# Mutating a minibinder against a DUF5082 domain-containing protein

The target is a DUF5082 domain-containing protein from Bacillales.

Target sequence: MALLAALIAQLQLKKEQLRRLTVCAVNLGNLDGDFSQNRSLLEEPELTAKTWKGMLADKFLEYRDVMAVQYDDISSVQLALSRQMLSEKIAQIKLEIMALESSIAAERTRLAAIRAGKD

Starting binder: MSPFEKVKKSLYDYIKVLEELYDILKDEKEEPEFKEIGEENREAAKKMFDAFEKDSKEWEERLEEE

The two are predicted to dock like this:
Amino acid sequence: MALLAALIAQLQLKKEQLRRLTVCAVNLGNLDGDFSQNRSLLEEPELTAKTWKGMLADKFLEYRDVMAVQYDDISSVQLALSRQMLSEKIAQIKLEIMALESSIAAERTRLAAIRAGKD
Amino acid sequence: MSPFEKVKKSLYDYIKVLEELYDILKDEKEEPEFKEIGEENREAAKKMFDAFEKDSKEWEERLEEE
């Protein structure tokens, strides 16, 4: 009975891992939308000749450009990589769960055959 | 909520998801590169959050000067 109990414990751990990873995948999808929706906020407020002049305005525009590059790297490059890696891991864990379920079913069949023959 | 606060919230939420991913995957021995890449992404997002928080207050103060 030790093998069956170990397989069941492994299955429950993988199912909980899948649950947590699935929530992460939903959250990353929502964040992808949020980053896209919020991208234009980096350009607010618009600078005008009446509002801004001289060296202060030039330095602020340079700062805004640097922040936009960093924002785009996170929202487009890093987030996409994280979502791809997570999707691949979820698919892997689903396959592991299926294999564990098959192993549990086979072990239950084996144990049932042994019990029937012991009489 | 100000435009800068919305961006900071999105970055904070991203950091929290990456922290959860790290916690889930820290015990996986077969994919250390996956864990290391996730950790690198989290640190980059955290740097961006800290930088943006510091500088967003400076932006707002400078924009209110006339």

Every structure and binding effect described here is a computer prediction, not a measurement.

## What do tyrosine 14 to arginine and isoleucine 24 to glutamate do to the binder?

The pair ranks lower than the starting design. In the binder's first helix, Tyr14 lies against the target's Leu28, Leu31, Phe35, Ile74 and Leu79 and hydrogen-bonds to Ser82. Arginine keeps Phe35 but turns toward the target's Asp34 and Asn38. Glu24 gives up isoleucine's contacts with the target's Gln17, Arg20 and Leu21, and the binder shifts. Charge probably suits these largely hydrophobic sites poorly, though either mutation could be responsible. The starting design remains the incumbent.

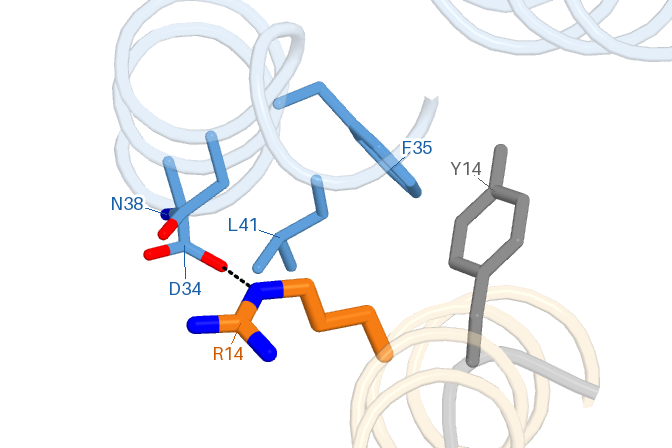
Tyrosine 14 to arginine near the target's Asp34, Phe35 and Asn38, with the old binder overlaid on the new pose, the old side chain gray, the new one orange and target residues blue. Only one of the repeated predictions is pictured each time, with dashes for its possible hydrogen bonds; some don't hold up in repeat predictions, and the text doesn't count them.

## How do asparagine 41 to glutamine and phenylalanine 52 to methionine fare?

The ranking hardly moves, so the incumbent stays. Both mutations are in the binder's second helix. The longer Gln41 keeps a hydrogen bond to the target's Ser82 and adds one to the backbone of Gln78. Met52 holds on to the target's Met67 but loses Leu42.

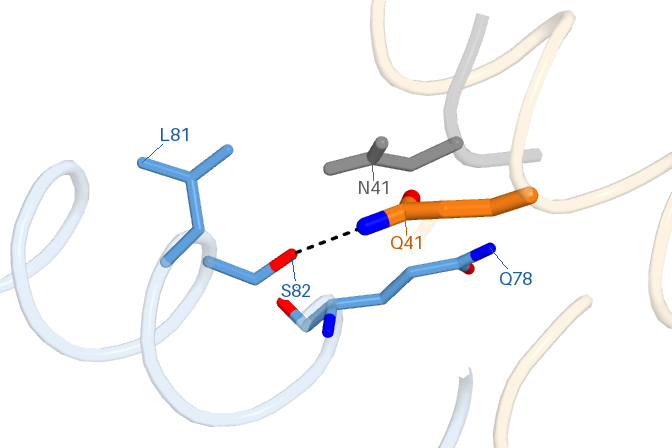
Asparagine 41 to glutamine beside the target's Gln78, Leu81 and Ser82.

## What comes of glutamate 28 to serine with aspartate 55 to leucine?

Binding is predicted to be about the same, and neither is kept. In the binder's loop, serine gives up salt bridges to the target's Lys14 and Lys89 and a hydrogen bond to Gln17. Leu55 extends its contact from the target's Tyr63 to Phe60 and Met67. Added hydrophobic contact may offset the lost polar bonds, or both may matter little.

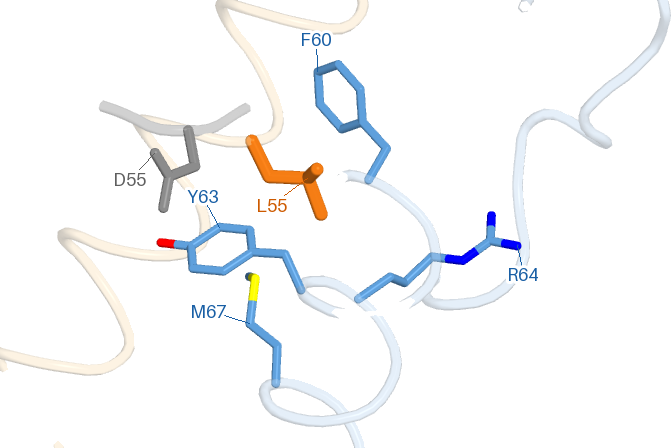
Aspartate 55 to leucine with the target's Phe60, Tyr63, Arg64 and Met67.

## Where do proline 3 to histidine and valine 17 to alanine leave the design?

It underperforms the incumbent in silico, and both are dropped. His3 rests on the target's Leu41 just as proline does. Val17 fits against the target's Cys24, Asn27 and Leu28, whereas alanine only grazes Cys24 and Leu28. That thinner packing is the likelier cause, although this round does not isolate it.

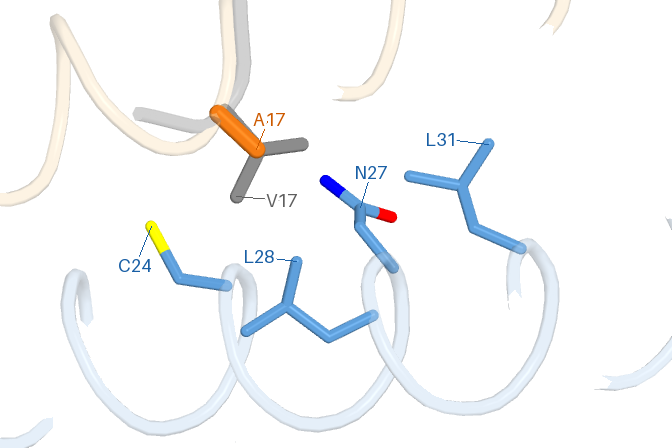
Valine 17 to alanine facing the target's Cys24, Asn27, Leu28 and Leu31.

## What about isoleucine 24 to glycine and tryptophan 59 to phenylalanine?

The result is a large predicted loss, and the pair is discarded. The model cannot place this binder reliably, so only the old contacts offer clues. Glycine removes the side chain that meets the target's Gln17, Arg20 and Leu21, and it may loosen the first helix. Phenylalanine shrinks the ring that lies against the target's Phe60 and Tyr63.

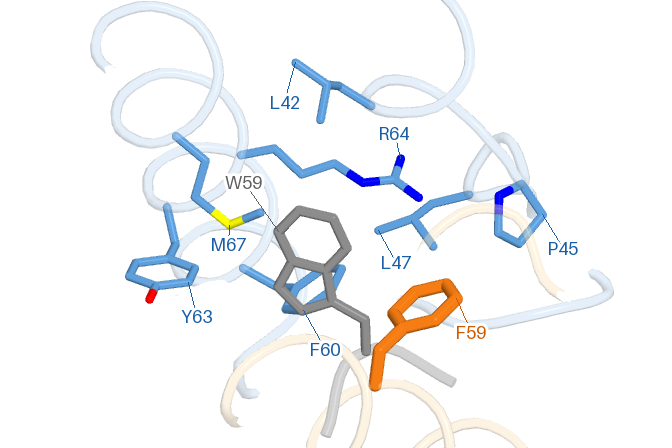
Tryptophan 59 to phenylalanine with target residues including Pro45, Phe60 and Tyr63.

## How does the binder take valine 17 to aspartate and phenylalanine 34 to tyrosine?

It ranks far lower, again without a trustworthy pose, and the incumbent stands. Aspartate would put a charge against the target's Cys24 and Leu28, which is plausibly costly. Tyrosine adds a hydroxyl to a ring that contacts the target's Met85 and Lys89, and may also contribute.

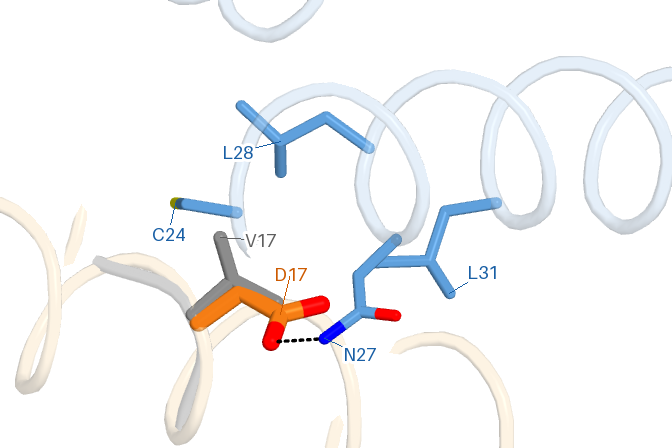
Valine 17 to aspartate near the target's Cys24, Asn27, Leu28 and Leu31.

## What happens with alanine 44 to leucine and glutamate 58 to leucine?

This design outperforms the incumbent in silico and replaces it. On the second helix, Ala44 scarcely reaches the target, and Glu58 makes no consistent contact. Leu44 now settles against the target's Asp73, Ile74 and Gln78, while Leu58 meets its Leu56, Lys59 and Phe60. The extra buried surface could explain the result, but the credit belongs to the pair.

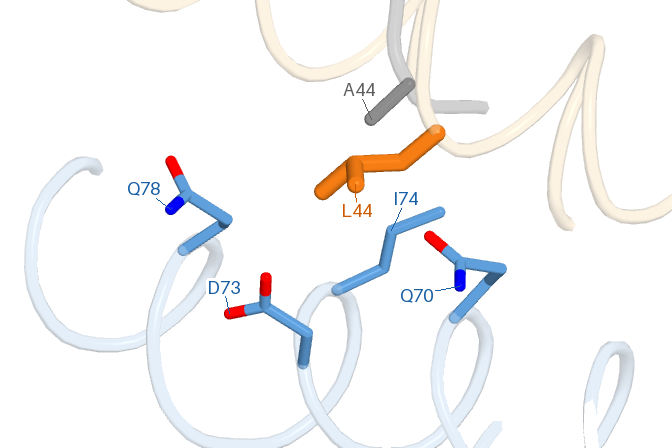
Alanine 44 to leucine by the target's Asp73, Ile74 and Gln78, with the old binder overlaid on the new pose.

## What is the effect of tyrosine 14 to leucine with glutamate 28 to glutamine?

The design ties with the incumbent and is set aside. Leu14 keeps only the target's Leu31 and Phe35, losing the Ser82 hydrogen bond. Gln28 trades its salt bridges for a hydrogen bond to the target's Lys89. A smaller hydrophobic residue appears sufficient at binder position 14, and the loop's charge again looks dispensable.

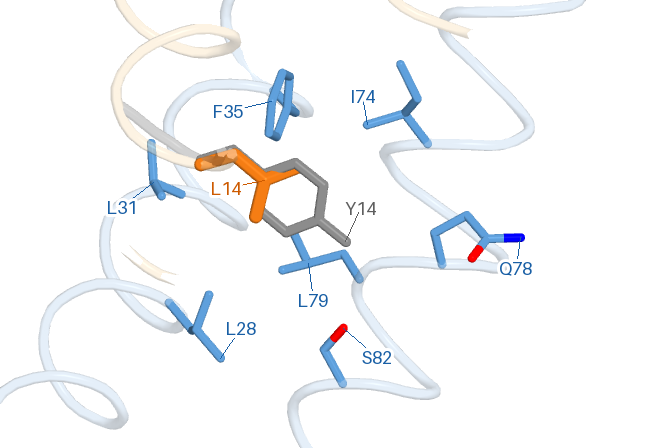
Tyrosine 14 to leucine among target residues including Leu31, Phe35 and Ser82.

## And tyrosine 14 to leucine with asparagine 41 to serine?

No real change in binding is predicted, so the incumbent carries on. Leu14 again sits on the target's Leu31 and Phe35. The incumbent's Asn41 hydrogen-bonds to the target's Gln78, which the shorter serine only brushes, suggesting that this bond adds little.

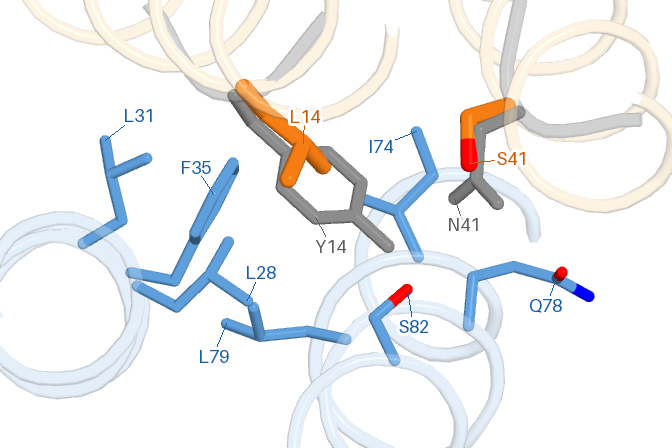
Tyrosine 14 to leucine, made alongside asparagine 41 to serine, with the target's Leu31, Phe35 and Gln78.

## How do glutamate 33 to leucine and leucine 58 to alanine compare with the incumbent?

They rank level with it and are not adopted. In the loop, Leu33 keeps contact with the target's Met85 and adds Leu86. Ala58 loses the target's Leu56 and Lys59 and hardly reaches Phe60. Either the binder's Leu58 contributes little, or Leu33 makes up for its absence.

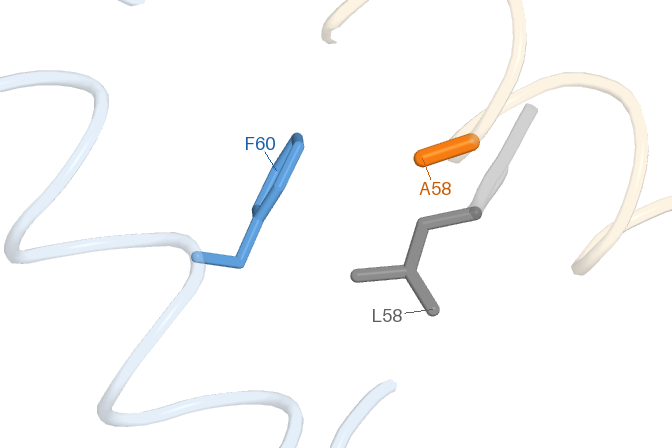
Leucine 58 to alanine near the target's Phe60, with the old binder overlaid on the new pose.

## What does leucine 44 to serine do alone?

By the score, it is equivalent to the incumbent, which keeps Leu44. Serine still touches the target's Ile74 and hydrogen-bonds to Gln70 and Gln78. This partly polar site seems to accept hydrogen bonding in place of bulk.

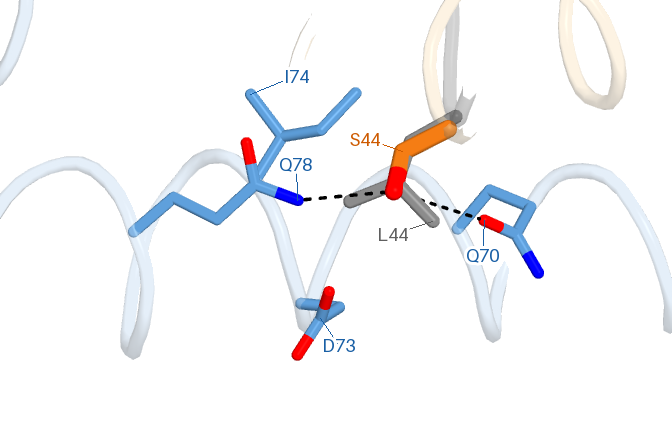
Leucine 44 to serine beside the target's Gln70, Asp73, Ile74 and Gln78.

## Does serine 10 to threonine make a difference?

It makes essentially none in silico and is not kept. Threonine preserves the first helix's contact with the target's Phe35 and its hydrogen bond to Asn38. The extra methyl group seems to fit, adding contact with the target's Asp34 to no clear benefit.

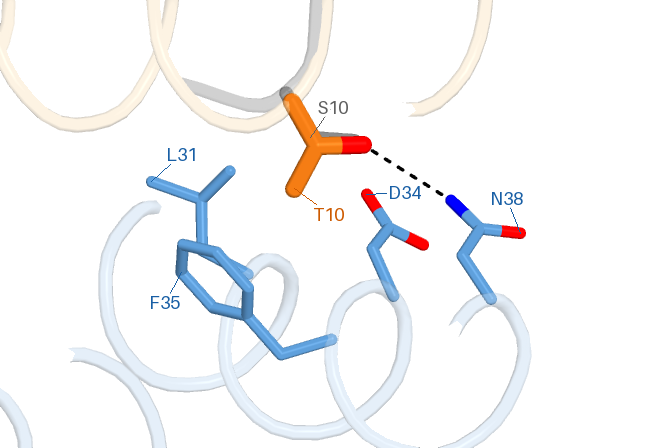
Serine 10 to threonine with the target's Asp34, Phe35 and Asn38.

## How does leucine 11 to glutamine turn out?

It is predicted to improve binding and joins the incumbent. Leu11, in the first helix, presses against the target's Phe35 and Ile74, while glutamine only skims them. The binder's Tyr14 gains hydrogen bonds to the backbone of the target's Gln78 and Leu79. Those also appear with leucine 44 to serine, which leaves the ranking flat, so the contacts do not fully explain this result.

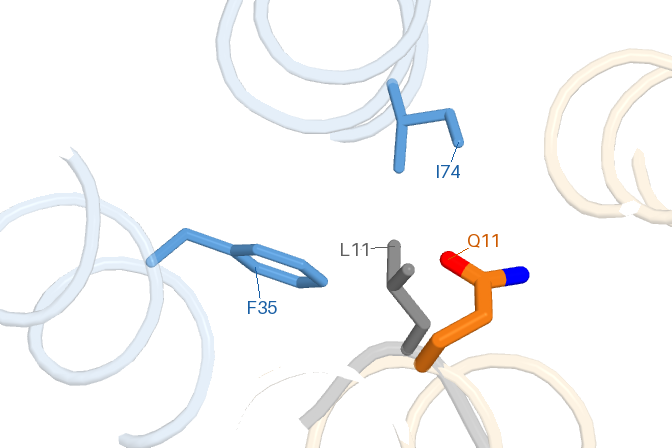
Leucine 11 to glutamine next to the target's Phe35 and Ile74.

## What follows from proline 3 to tyrosine and tyrosine 14 to tryptophan?

The pair performs much like the incumbent and goes no further. Tyr3 reaches the target's Leu42 as well as Leu41. Trp14 loses tyrosine's hydrogen bonds but still covers the target's Leu31, Phe35, Ile74, Gln78 and Leu79. As with leucine, hydrophobic contact here seems to matter more than the hydroxyl.

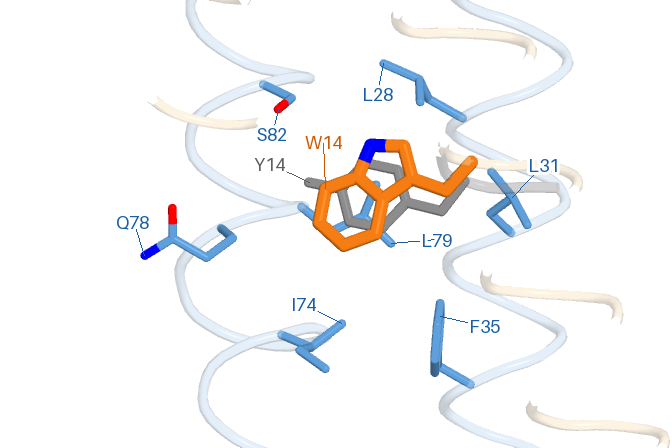
Tyrosine 14 to tryptophan among the target's Leu31, Phe35, Ile74 and Leu79.

## How do phenylalanine 4 to tyrosine and arginine 62 to leucine rank?

They rank higher, and both enter the incumbent. Binder position 4 has no lasting target contact with either ring. Near the end of the second helix, Arg62 touches the target's Trp52 and hydrogen-bonds to the backbone of Thr51, whereas leucine lies along Lys50. Removing a positive charge near that lysine may help, but an indirect effect of Tyr4 cannot be excluded.

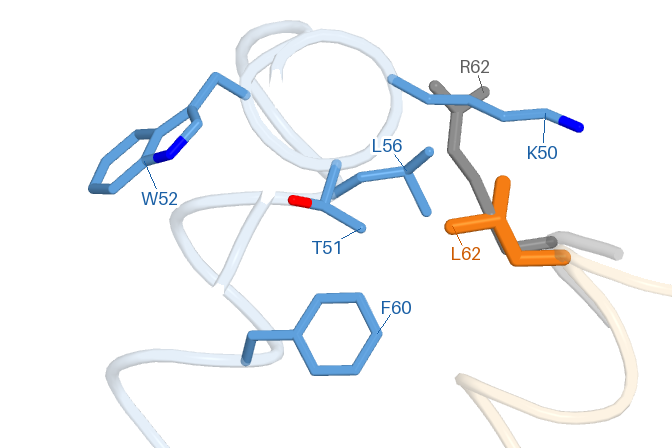
Arginine 62 to leucine near the target's Lys50, Thr51 and Trp52.

## What do methionine 48 to valine and leucine 62 to histidine bring?

They bring a predicted loss, so the incumbent is retained. Val48 meets the target's Gln70 and Tyr71 just as methionine does, though its branched side chain is generally less suited to a helix. His62 leaves the target's Lys50 for the Thr51 and Trp52 contacts that arginine makes. This fits a preference for leucine, without separating the two mutations.

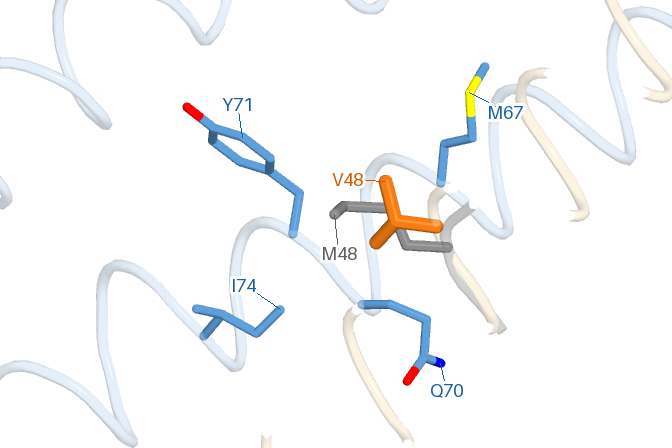
Methionine 48 to valine with the target's Met67, Gln70, Tyr71 and Ile74.

## The final design and what the target wants

The best design combines phenylalanine 4 to tyrosine, leucine 11 to glutamine, alanine 44 to leucine, glutamate 58 to leucine and arginine 62 to leucine. It ranks far higher than the start, and its interface is predicted with confidence.

Final binder: MSPYEKVKKSQYDYIKVLEELYDILKDEKEEPEFKEIGEENRELAKKMFDAFEKDSKLWEELLEEE

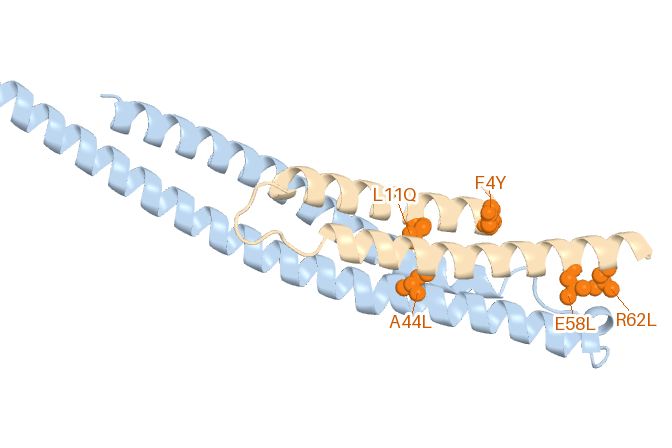
The final complex, with the target pale blue, the binder pale orange and side chains that differ from the start as orange spheres.

The predictions favor a hydrophobic face on the binder's first helix: tyrosine, tryptophan or leucine at 14 against the target's Leu31 and Phe35, Val17 against its Cys24 and Leu28, and Ile24 against its Arg20 and Leu21. Binder position 11 is the exception, where glutamine is preferred to leucine.

On the second helix, they favor keeping the binder's Phe34 by the target's Met85, Met48 by its Tyr71, Trp59 by its Phe60 and Leu62 by its Lys50. Leucines at binder positions 44 and 58 help together, though serine can replace the first and neither is shown to be essential. Binder positions 10, 28 and 41 tolerate other polar side chains.

The changes to avoid are charges at binder positions 14, 17 and 24, and very small residues at 17 and 24. Each comes paired with another mutation, so these warnings remain inferences from the predictions.